The target is choline binding protein F from Streptococcus.

Target sequence: MKTGWQYLGNKWYYLRSSGAMATGWYQDGSTWYYLNTSNGAMTTGWFQVNGKWYYAYSSGALAVNTTVDGYYVNYNGEWVR

Starting nanobody, numbered sequentially rather than by an antibody scheme: QVQLVETGGGLVQTGGSLRLSCKASGRTSDIATLGWFRQAPGKERDFVAKIRVNGDSTTYADSVKGRFTISRDNASNMVYLLMNNLKPEDTAVYYCAARAFTPTSGNSYTLKEYWGQGTQVTVSS

Structure prediction before any mutation:
């Protein structure tokens, strides 16, 4: 049974200890990731969740309390200015 | 997928005022920044002013601070540039610009720039 981060079909996925594929927000240590709710693929680049904009680096790590492309994302990763 | 159309250009005397308007259409809900640039003959396109749609944060070029005001009306998808105390050096084609989130794949987006065709402002001495 596979668990943890998996690279399949040029996309990253996370399998929980049960073997179930994670979707939505996932925290690995101090780092947040967003896994597509339809297929579990790790998100990179700009993305929107519930009307709010976020950015994930190419590693999948959520950008927080920093400026990306001239836009500030707060400590929750939300674009606010 | 964002179209921008400028209006309000024209001929005005030194010290005069003019208000430029820009109508945004298409995928306007994904716009992150609206702004104005200008290009005088023989010169490169220069930044004038921008406004971020979150918080309405504004930024101005030093040459126009105190004289120009950018504003927007979200309900009408309009952005405006009020130009006061105009000088001959303000003569240029003024372009409306937008940066907007544009879908790529897997619900990911990238930022793309969109430009209007420009409106001429001529300030006579």
């Amino acid at each position: 049974m596979k668990t943890g981060w998996q690279y399949l079909g040029n996309k990253w996925y996370y399998l929980r200890s049960s073997g179930a594929m994670a979707t939505g927000w996932y925290q690995d240590g101090s780092t947040w990731y967003y896994l597509n709710t339809s297929n579990g693929a790790m998100t990179t680049g700009w993305f929107q969740v519930n009307g709010k904009w976020y950015y994930a680096y190419s590693s999948g790590a959520l950008a927080v309390n920093t400026t990306v492309d001239g836009y500030y994302v707060n400590y929750n990763g939300e674009w606010v200015r | 997928q964002v179209q921008l159309v400028e209006t309000g250009g024209g001929l005005v005397q030194t010290g005069g005022s003019l208000r430029l308007s820009c109508k945004a259409s298409g995928r306007t809900s994904d716009i992150a920044t609206l702004g104005w640039f200008r290009q005088a003959p023989g010169k490169e396109r220069d930044f004038v002013a921008k406004i971020r749609v979150n918080g309405d944060s504004t930024t101005y070029a030093d040459s126009v601070k105190g004289r120009f005001t950018i504003s927007r009306d979200n309900a009408s998808n309009m952005v405006y540039l009020l130009m006061n105390n105009l000088k001959p050096e303000d003569t240029a084609v003024y372009y409306c610009a937008a940066r907007a989130f544009t879908p790529t794949s897997g619900n990911s987006y990238t930022l793309k720039e969109y430009w209007g065709q420009g409106t001429q402002v001529t300030v006579s001495s």

All the structures and binding effects described here come from computation, and none has been measured.

## Round 1: Phe101

Is binding predicted to be tighter or looser after F101L? Far looser. In the starting design, Phe101 of the binder's CDR3 loop rests against the target's Trp46, Trp53 and Trp79. With leucine there, the nanobody cannot be placed reliably on the target. Leucine is still hydrophobic, but it probably lacks the broad, flat face that suits this tryptophan cluster.

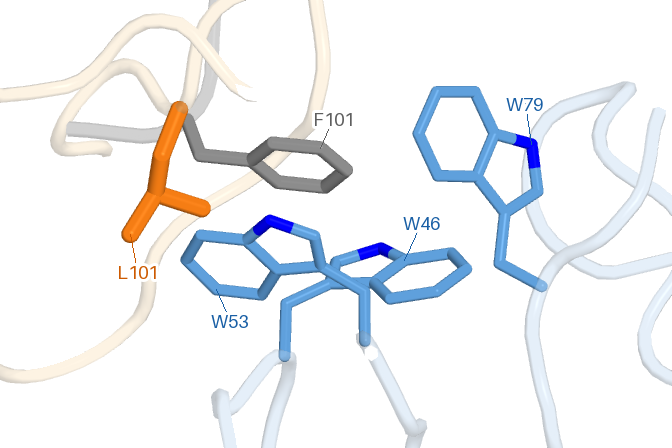
F101L beside target Trp46, Trp53 and Trp79, with the old side chain in gray, the new one in orange and target residues in blue. Only one of the repeated predictions is pictured each time, with dashes for its possible hydrogen bonds; only those that persist from model to model count as bonds in the text.

## Round 2: Arg99

Is R99M good or bad news for predicted binding? Very bad news. Arg99, also in CDR3, hydrogen-bonds to the backbone of target Asp69, and the methionine variant finds no dependable binding position. Methionine is long and flexible too, but it has neither a charge nor a hydrogen-bond donor in its side chain, which suggests that arginine's polar tip matters.

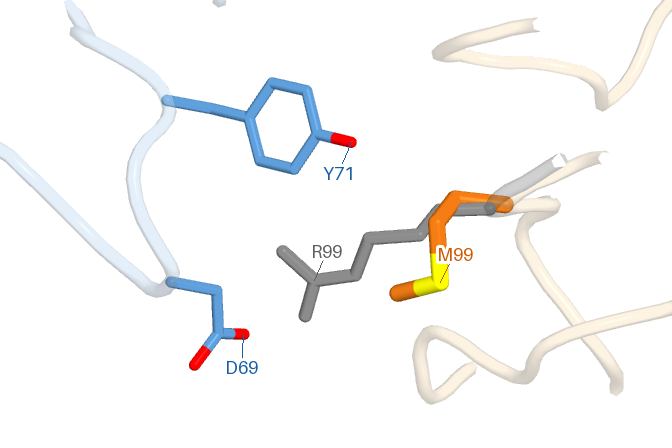
R99M with target Asp69 and Tyr71.

## Round 3: Asn54

Does N54K count as a gain, a loss or neutral for computed binding? A gain. Asn54 in CDR2 lies against target Trp79 and hydrogen-bonds to its backbone. Lysine gives up that bond, but stays against Trp79 and also reaches Val80. Its long carbon chain may cover this loop better while leaving the charged end in water. N54K is carried into the working design.

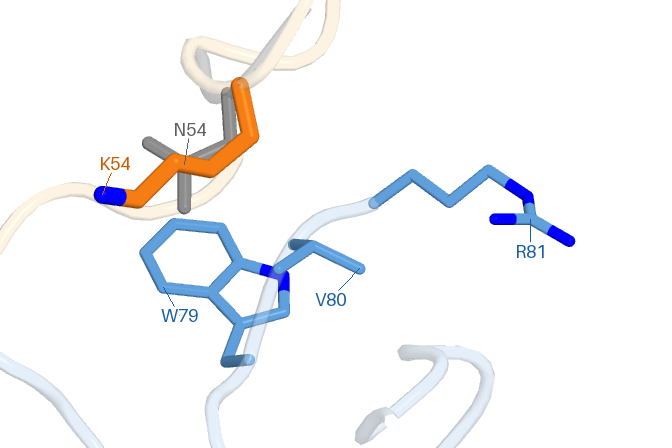
N54K with target Trp79, Val80 and Arg81.

## Round 4: Arg52 and Phe101

Is the R52D+F101V variant likely to gain or lose affinity? It is predicted to lose a great deal. In the working design, Arg52 of CDR2 leans on target Tyr71 and hydrogen-bonds to the backbones of Gly70 and Arg81, while Phe101 meets the tryptophan cluster. The variant yields no trustworthy complex. Aspartate cannot donate those bonds and valine is much smaller than phenylalanine, but the loss cannot be divided between substitutions made together.

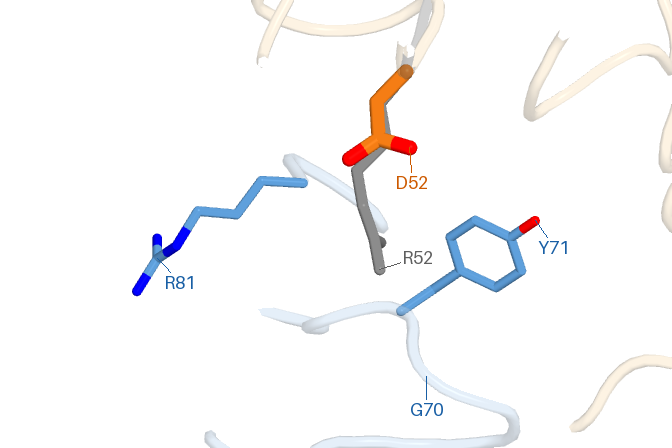
R52D, with the variant laid onto the earlier design's pose, beside target Gly70, Tyr71 and Arg81.

## Round 5: Arg52

What does R52E do to modelled affinity? It reduces it. Glutamate loses arginine's bonds to the backbones of target Gly70 and Arg81, and only grazes Tyr71. A carboxylate is a poor partner for backbone carbonyls, and here it seems to supply little packing in return.

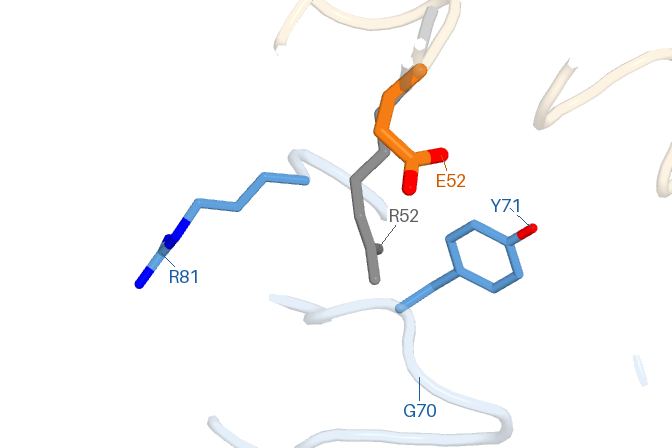
R52E with target Gly70, Tyr71 and Arg81.

## Round 6: Ala32

Does A32Y hurt or help predicted binding? It hurts badly. Ala32 in CDR1 sits against target Tyr71 and Trp79, and with tyrosine in its place the binding position becomes uncertain. An extra ring might seem a natural match for these aromatic neighbours, but a space that fits a methyl group probably has no room for one.

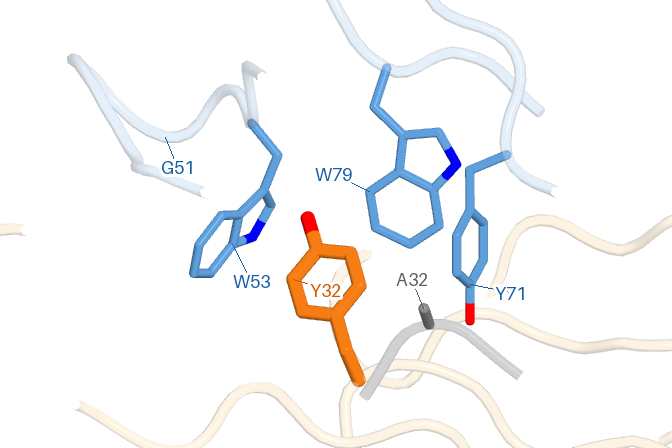
A32Y with target Gly51, Trp53, Tyr71 and Trp79.

## Round 7: Thr104

Should we expect tighter or looser binding after T104R? Tighter, in the prediction. Neither threonine nor arginine at this CDR3 position makes lasting contact with the target. The difference appears nearby, where binder Asn107 now lies against target Asn36 and Thr43 and hydrogen-bonds to Thr43. Arginine may therefore act indirectly, by changing how the loop sits. The working design takes on T104R.

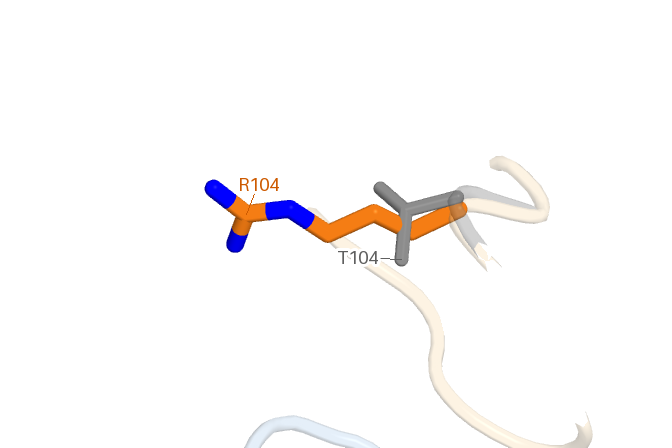
T104R, with no target residue close enough to be drawn.

## Round 8: Tyr109

Is Y109W good or bad news for computed binding? Bad news, by a wide margin. Like Tyr109, the tryptophan at this CDR3 position lies against target Trp46 and Trp53 and forms a backbone-to-backbone hydrogen bond with Trp46. However, binder Asn107 loses its hold on Asn36 and Thr43. The larger ring may displace the neighbouring stretch of loop even while keeping its own partners.

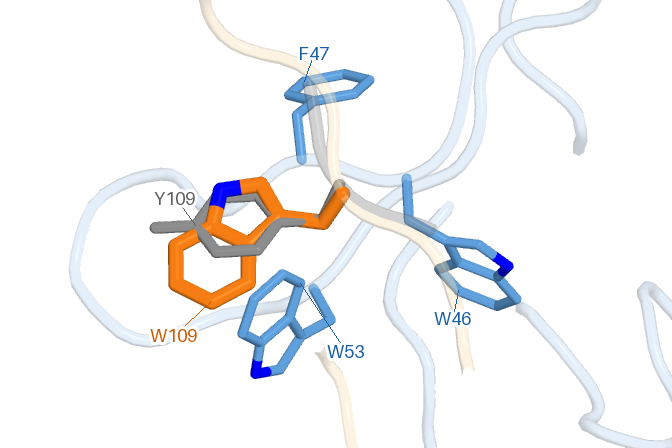
Y109W with target Trp46, Phe47 and Trp53.

## Round 9: Phe101

Is F101Y a gain, a loss or neutral for predicted binding? A large loss. Phenylalanine nestles among target Trp46, Trp53 and Trp79, whereas the tyrosine variant has no convincing placement. The added hydroxyl may be crowded or buried without a partner. Taken with F101L, this suggests that the site needs a close match in shape, beyond simply being offered something hydrophobic or aromatic.

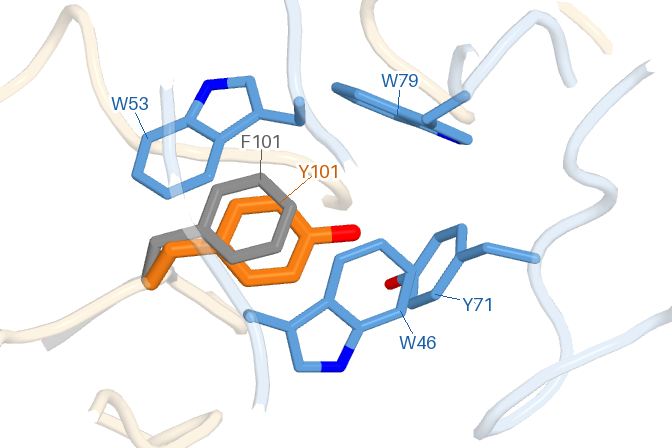
F101Y, with the variant laid onto the earlier design's pose, beside target Trp46, Trp53, Tyr71 and Trp79.

## Round 10: Asn107

Would the N107D variant be expected to gain or lose affinity? It is expected to lose affinity. Asn107 contacts target Asn36 and Thr43, with a hydrogen bond to Thr43. Aspartate stays against Asn36 and bonds to it instead, letting go of Thr43. The side chains are nearly the same shape, so the amide's ability to donate a hydrogen bond, or its lack of charge, probably accounts for the difference.

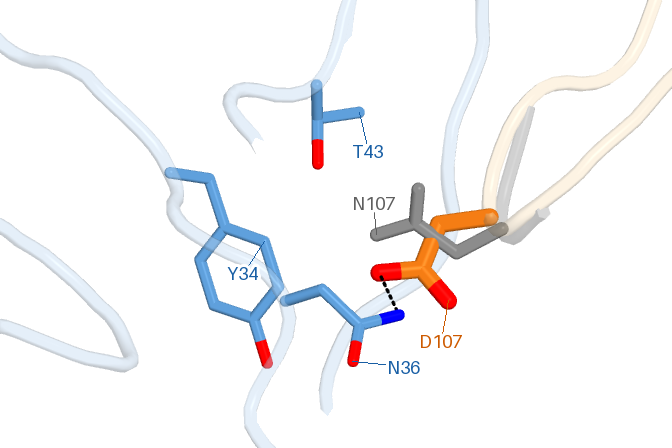
N107D with target Tyr34, Asn36 and Thr43.

## Round 11: Asn107 and Tyr109

What does N107Y+Y109T do to computed affinity? It reduces it sharply. Beforehand, Asn107 engages target Asn36 and Thr43, and Tyr109 engages Trp46 and Trp53. Afterwards, no reliable complex emerges. The pair puts a bulky ring at a small polar site and removes one from an aromatic site, and either change could be responsible.

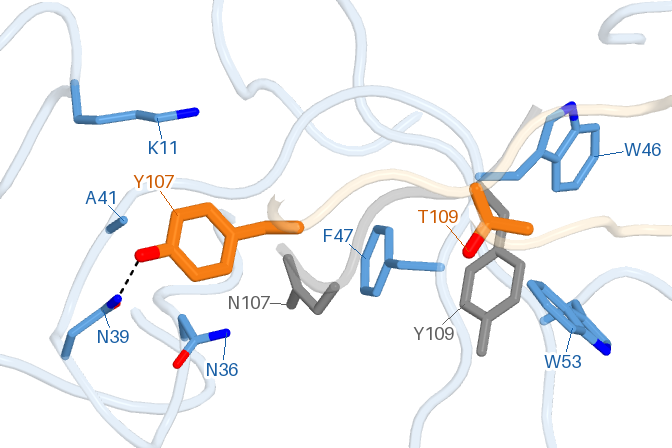
N107Y+Y109T with target Lys11, Asn36, Asn39, Ala41, Trp46, Phe47 and Trp53.

## Round 12: Tyr109

Does Y109L hurt or help binding in the model? It hurts greatly. Tyr109 lies against target Trp46 and Trp53, and the leucine variant cannot be positioned with any certainty. Leucine could in principle make the same backbone bond to Trp46, so the missing ring is the likelier cause. Since tryptophan also fares poorly, tyrosine's particular size and shape appear to matter.

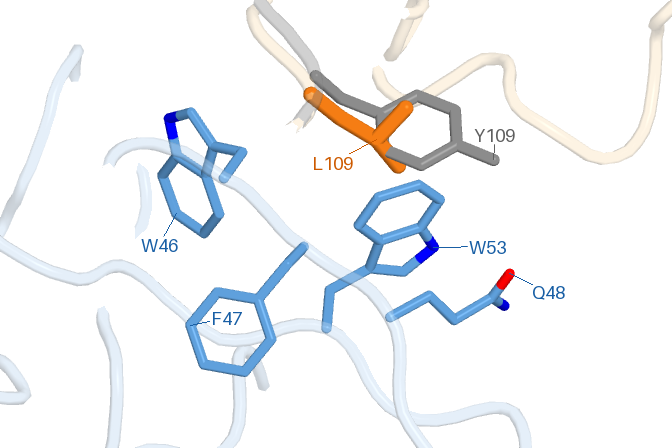
Y109L with target Trp46, Phe47, Gln48 and Trp53.

## Round 13: Lys54

Does K54F make predicted binding tighter or looser? Much looser. Phenylalanine touches target Trp79 and Val80 just as lysine does, so the contacts do not explain the drop. One possibility is that this spot suits a polar end, which both lysine and the original asparagine provide.

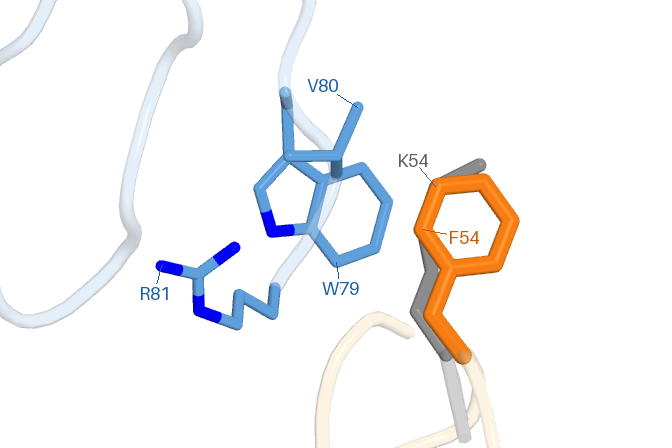
K54F with target Trp79, Val80 and Arg81.

## Round 14: Thr33

Is T33G good or bad news for modelled binding? Decidedly bad news, with a large drop. Thr33 in CDR1 hydrogen-bonds to target Tyr71, while glycine loses the bond and hardly reaches that residue. The lost bond is a plausible cause, and glycine's flexibility may also loosen the loop.

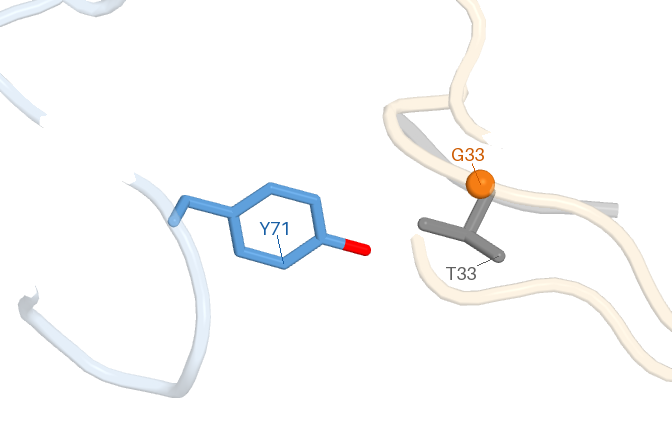
T33G with target Tyr71.

## Round 15: Arg52

Does R52I bring a gain, a loss or no change in computed binding? A gain. At this stage Arg52 leans on target Tyr71 and hydrogen-bonds to the backbone of Gly70. Isoleucine gives up the bond but fits against both Tyr71 and Trp79. Hydrophobic packing can apparently more than replace arginine's polar contact, whereas glutamate in round 5 offers no such compensation. R52I joins the working design.

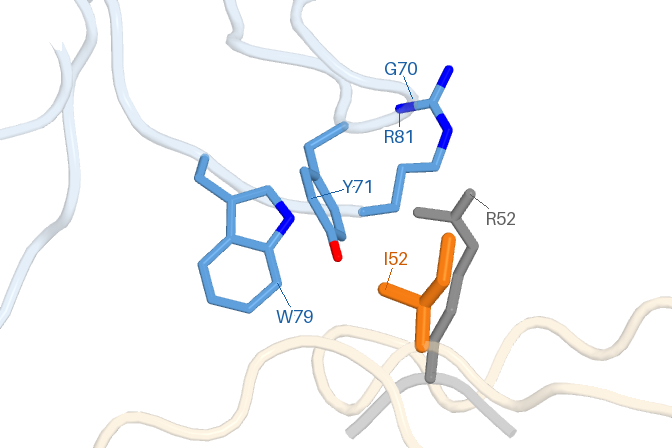
R52I with target Gly70, Tyr71, Trp79 and Arg81.

## Round 16: Asp30 and Glu113

Is the D30R+E113Y variant likely to gain or lose affinity? It is predicted to gain. Position 30 in CDR1 only brushes target Trp53, whether it holds aspartate or arginine, and position 113 in CDR3 has no persistent target contact before or after. Binder Ile52 even loses its contact with Trp79, so the contacts leave the improvement unexplained. Removing negative charges may help, but neither substitution can be credited alone. Both enter the working design.

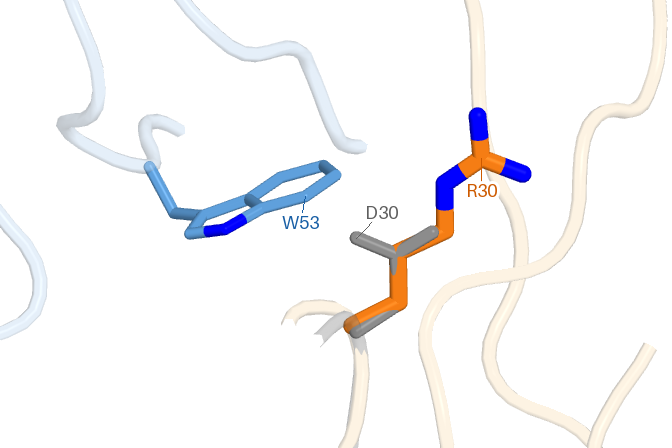
D30R with target Trp53.

## Round 17: Asn107

What does N107S do to predicted affinity? It lowers it. Asparagine sits against target Asn36 and Thr43 and hydrogen-bonds to Thr43. Serine loses that bond and only skims Asn36, Thr43, Trp46 and Phe47. It is polar but probably too short, so together with N107D it points to a need for both asparagine's reach and its neutral amide.

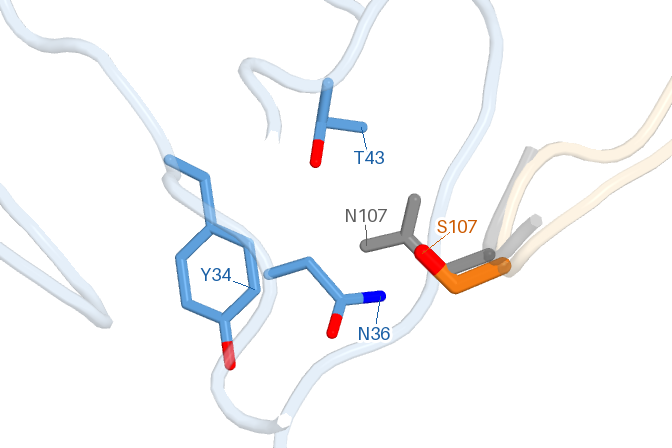
N107S with target Tyr34, Asn36 and Thr43.

## What the target wants

The best design overall is the working design from round 16, carrying D30R+R52I+N54K+T104R+E113Y. It is predicted to bind far better than the starting nanobody, and its interface is modelled with confidence.

Final sequence: QVQLVETGGGLVQTGGSLRLSCKASGRTSRIATLGWFRQAPGKERDFVAKIIVKGDSTTYADSVKGRFTISRDNASNMVYLLMNNLKPEDTAVYYCAARAFTPRSGNSYTLKYYWGQGTQVTVSS

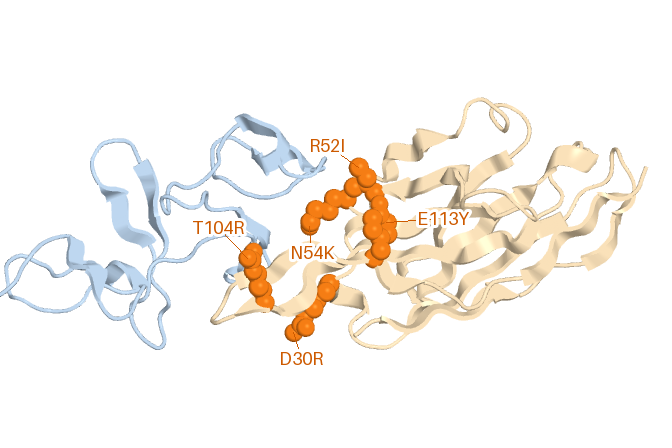
The whole final complex, with the target in pale blue, the binder in pale orange and the side chains that differ from the start as orange spheres.

The predictions favor a binder that closely fits the target's aromatic surface of Trp46, Trp53, Tyr71 and Trp79. In CDR3, that means phenylalanine at 101 against the tryptophans and tyrosine at 109 against Trp46 and Trp53, with its backbone bonded to Trp46. Binder Leu111 adds contact with Trp46, Asp69 and Tyr71, and Val53 with Trp79, though neither is varied here.

Around Tyr71 and Trp79, the predictions favor a small residue at binder position 32, a branched hydrophobic one at 52, and lysine at 54 lying along Trp79 and Val80. They also favor keeping the polar links from binder Thr33 to target Tyr71, Arg99 to the Asp69 backbone, and Asn107 to Thr43. Binder Ser108, also unvaried, bonds to the backbone of Thr44. Away from the main contacts, arginine at 104 is favored, as is the pairing of Arg30 with Tyr113.

The predictions argue against bulky rings at 32 or 54, glutamate at 52, glycine at 33, methionine at 99, and aspartate or serine at 107. At 101 and 109, even chemically similar replacements bring large predicted losses, so those side chains are best left as they are.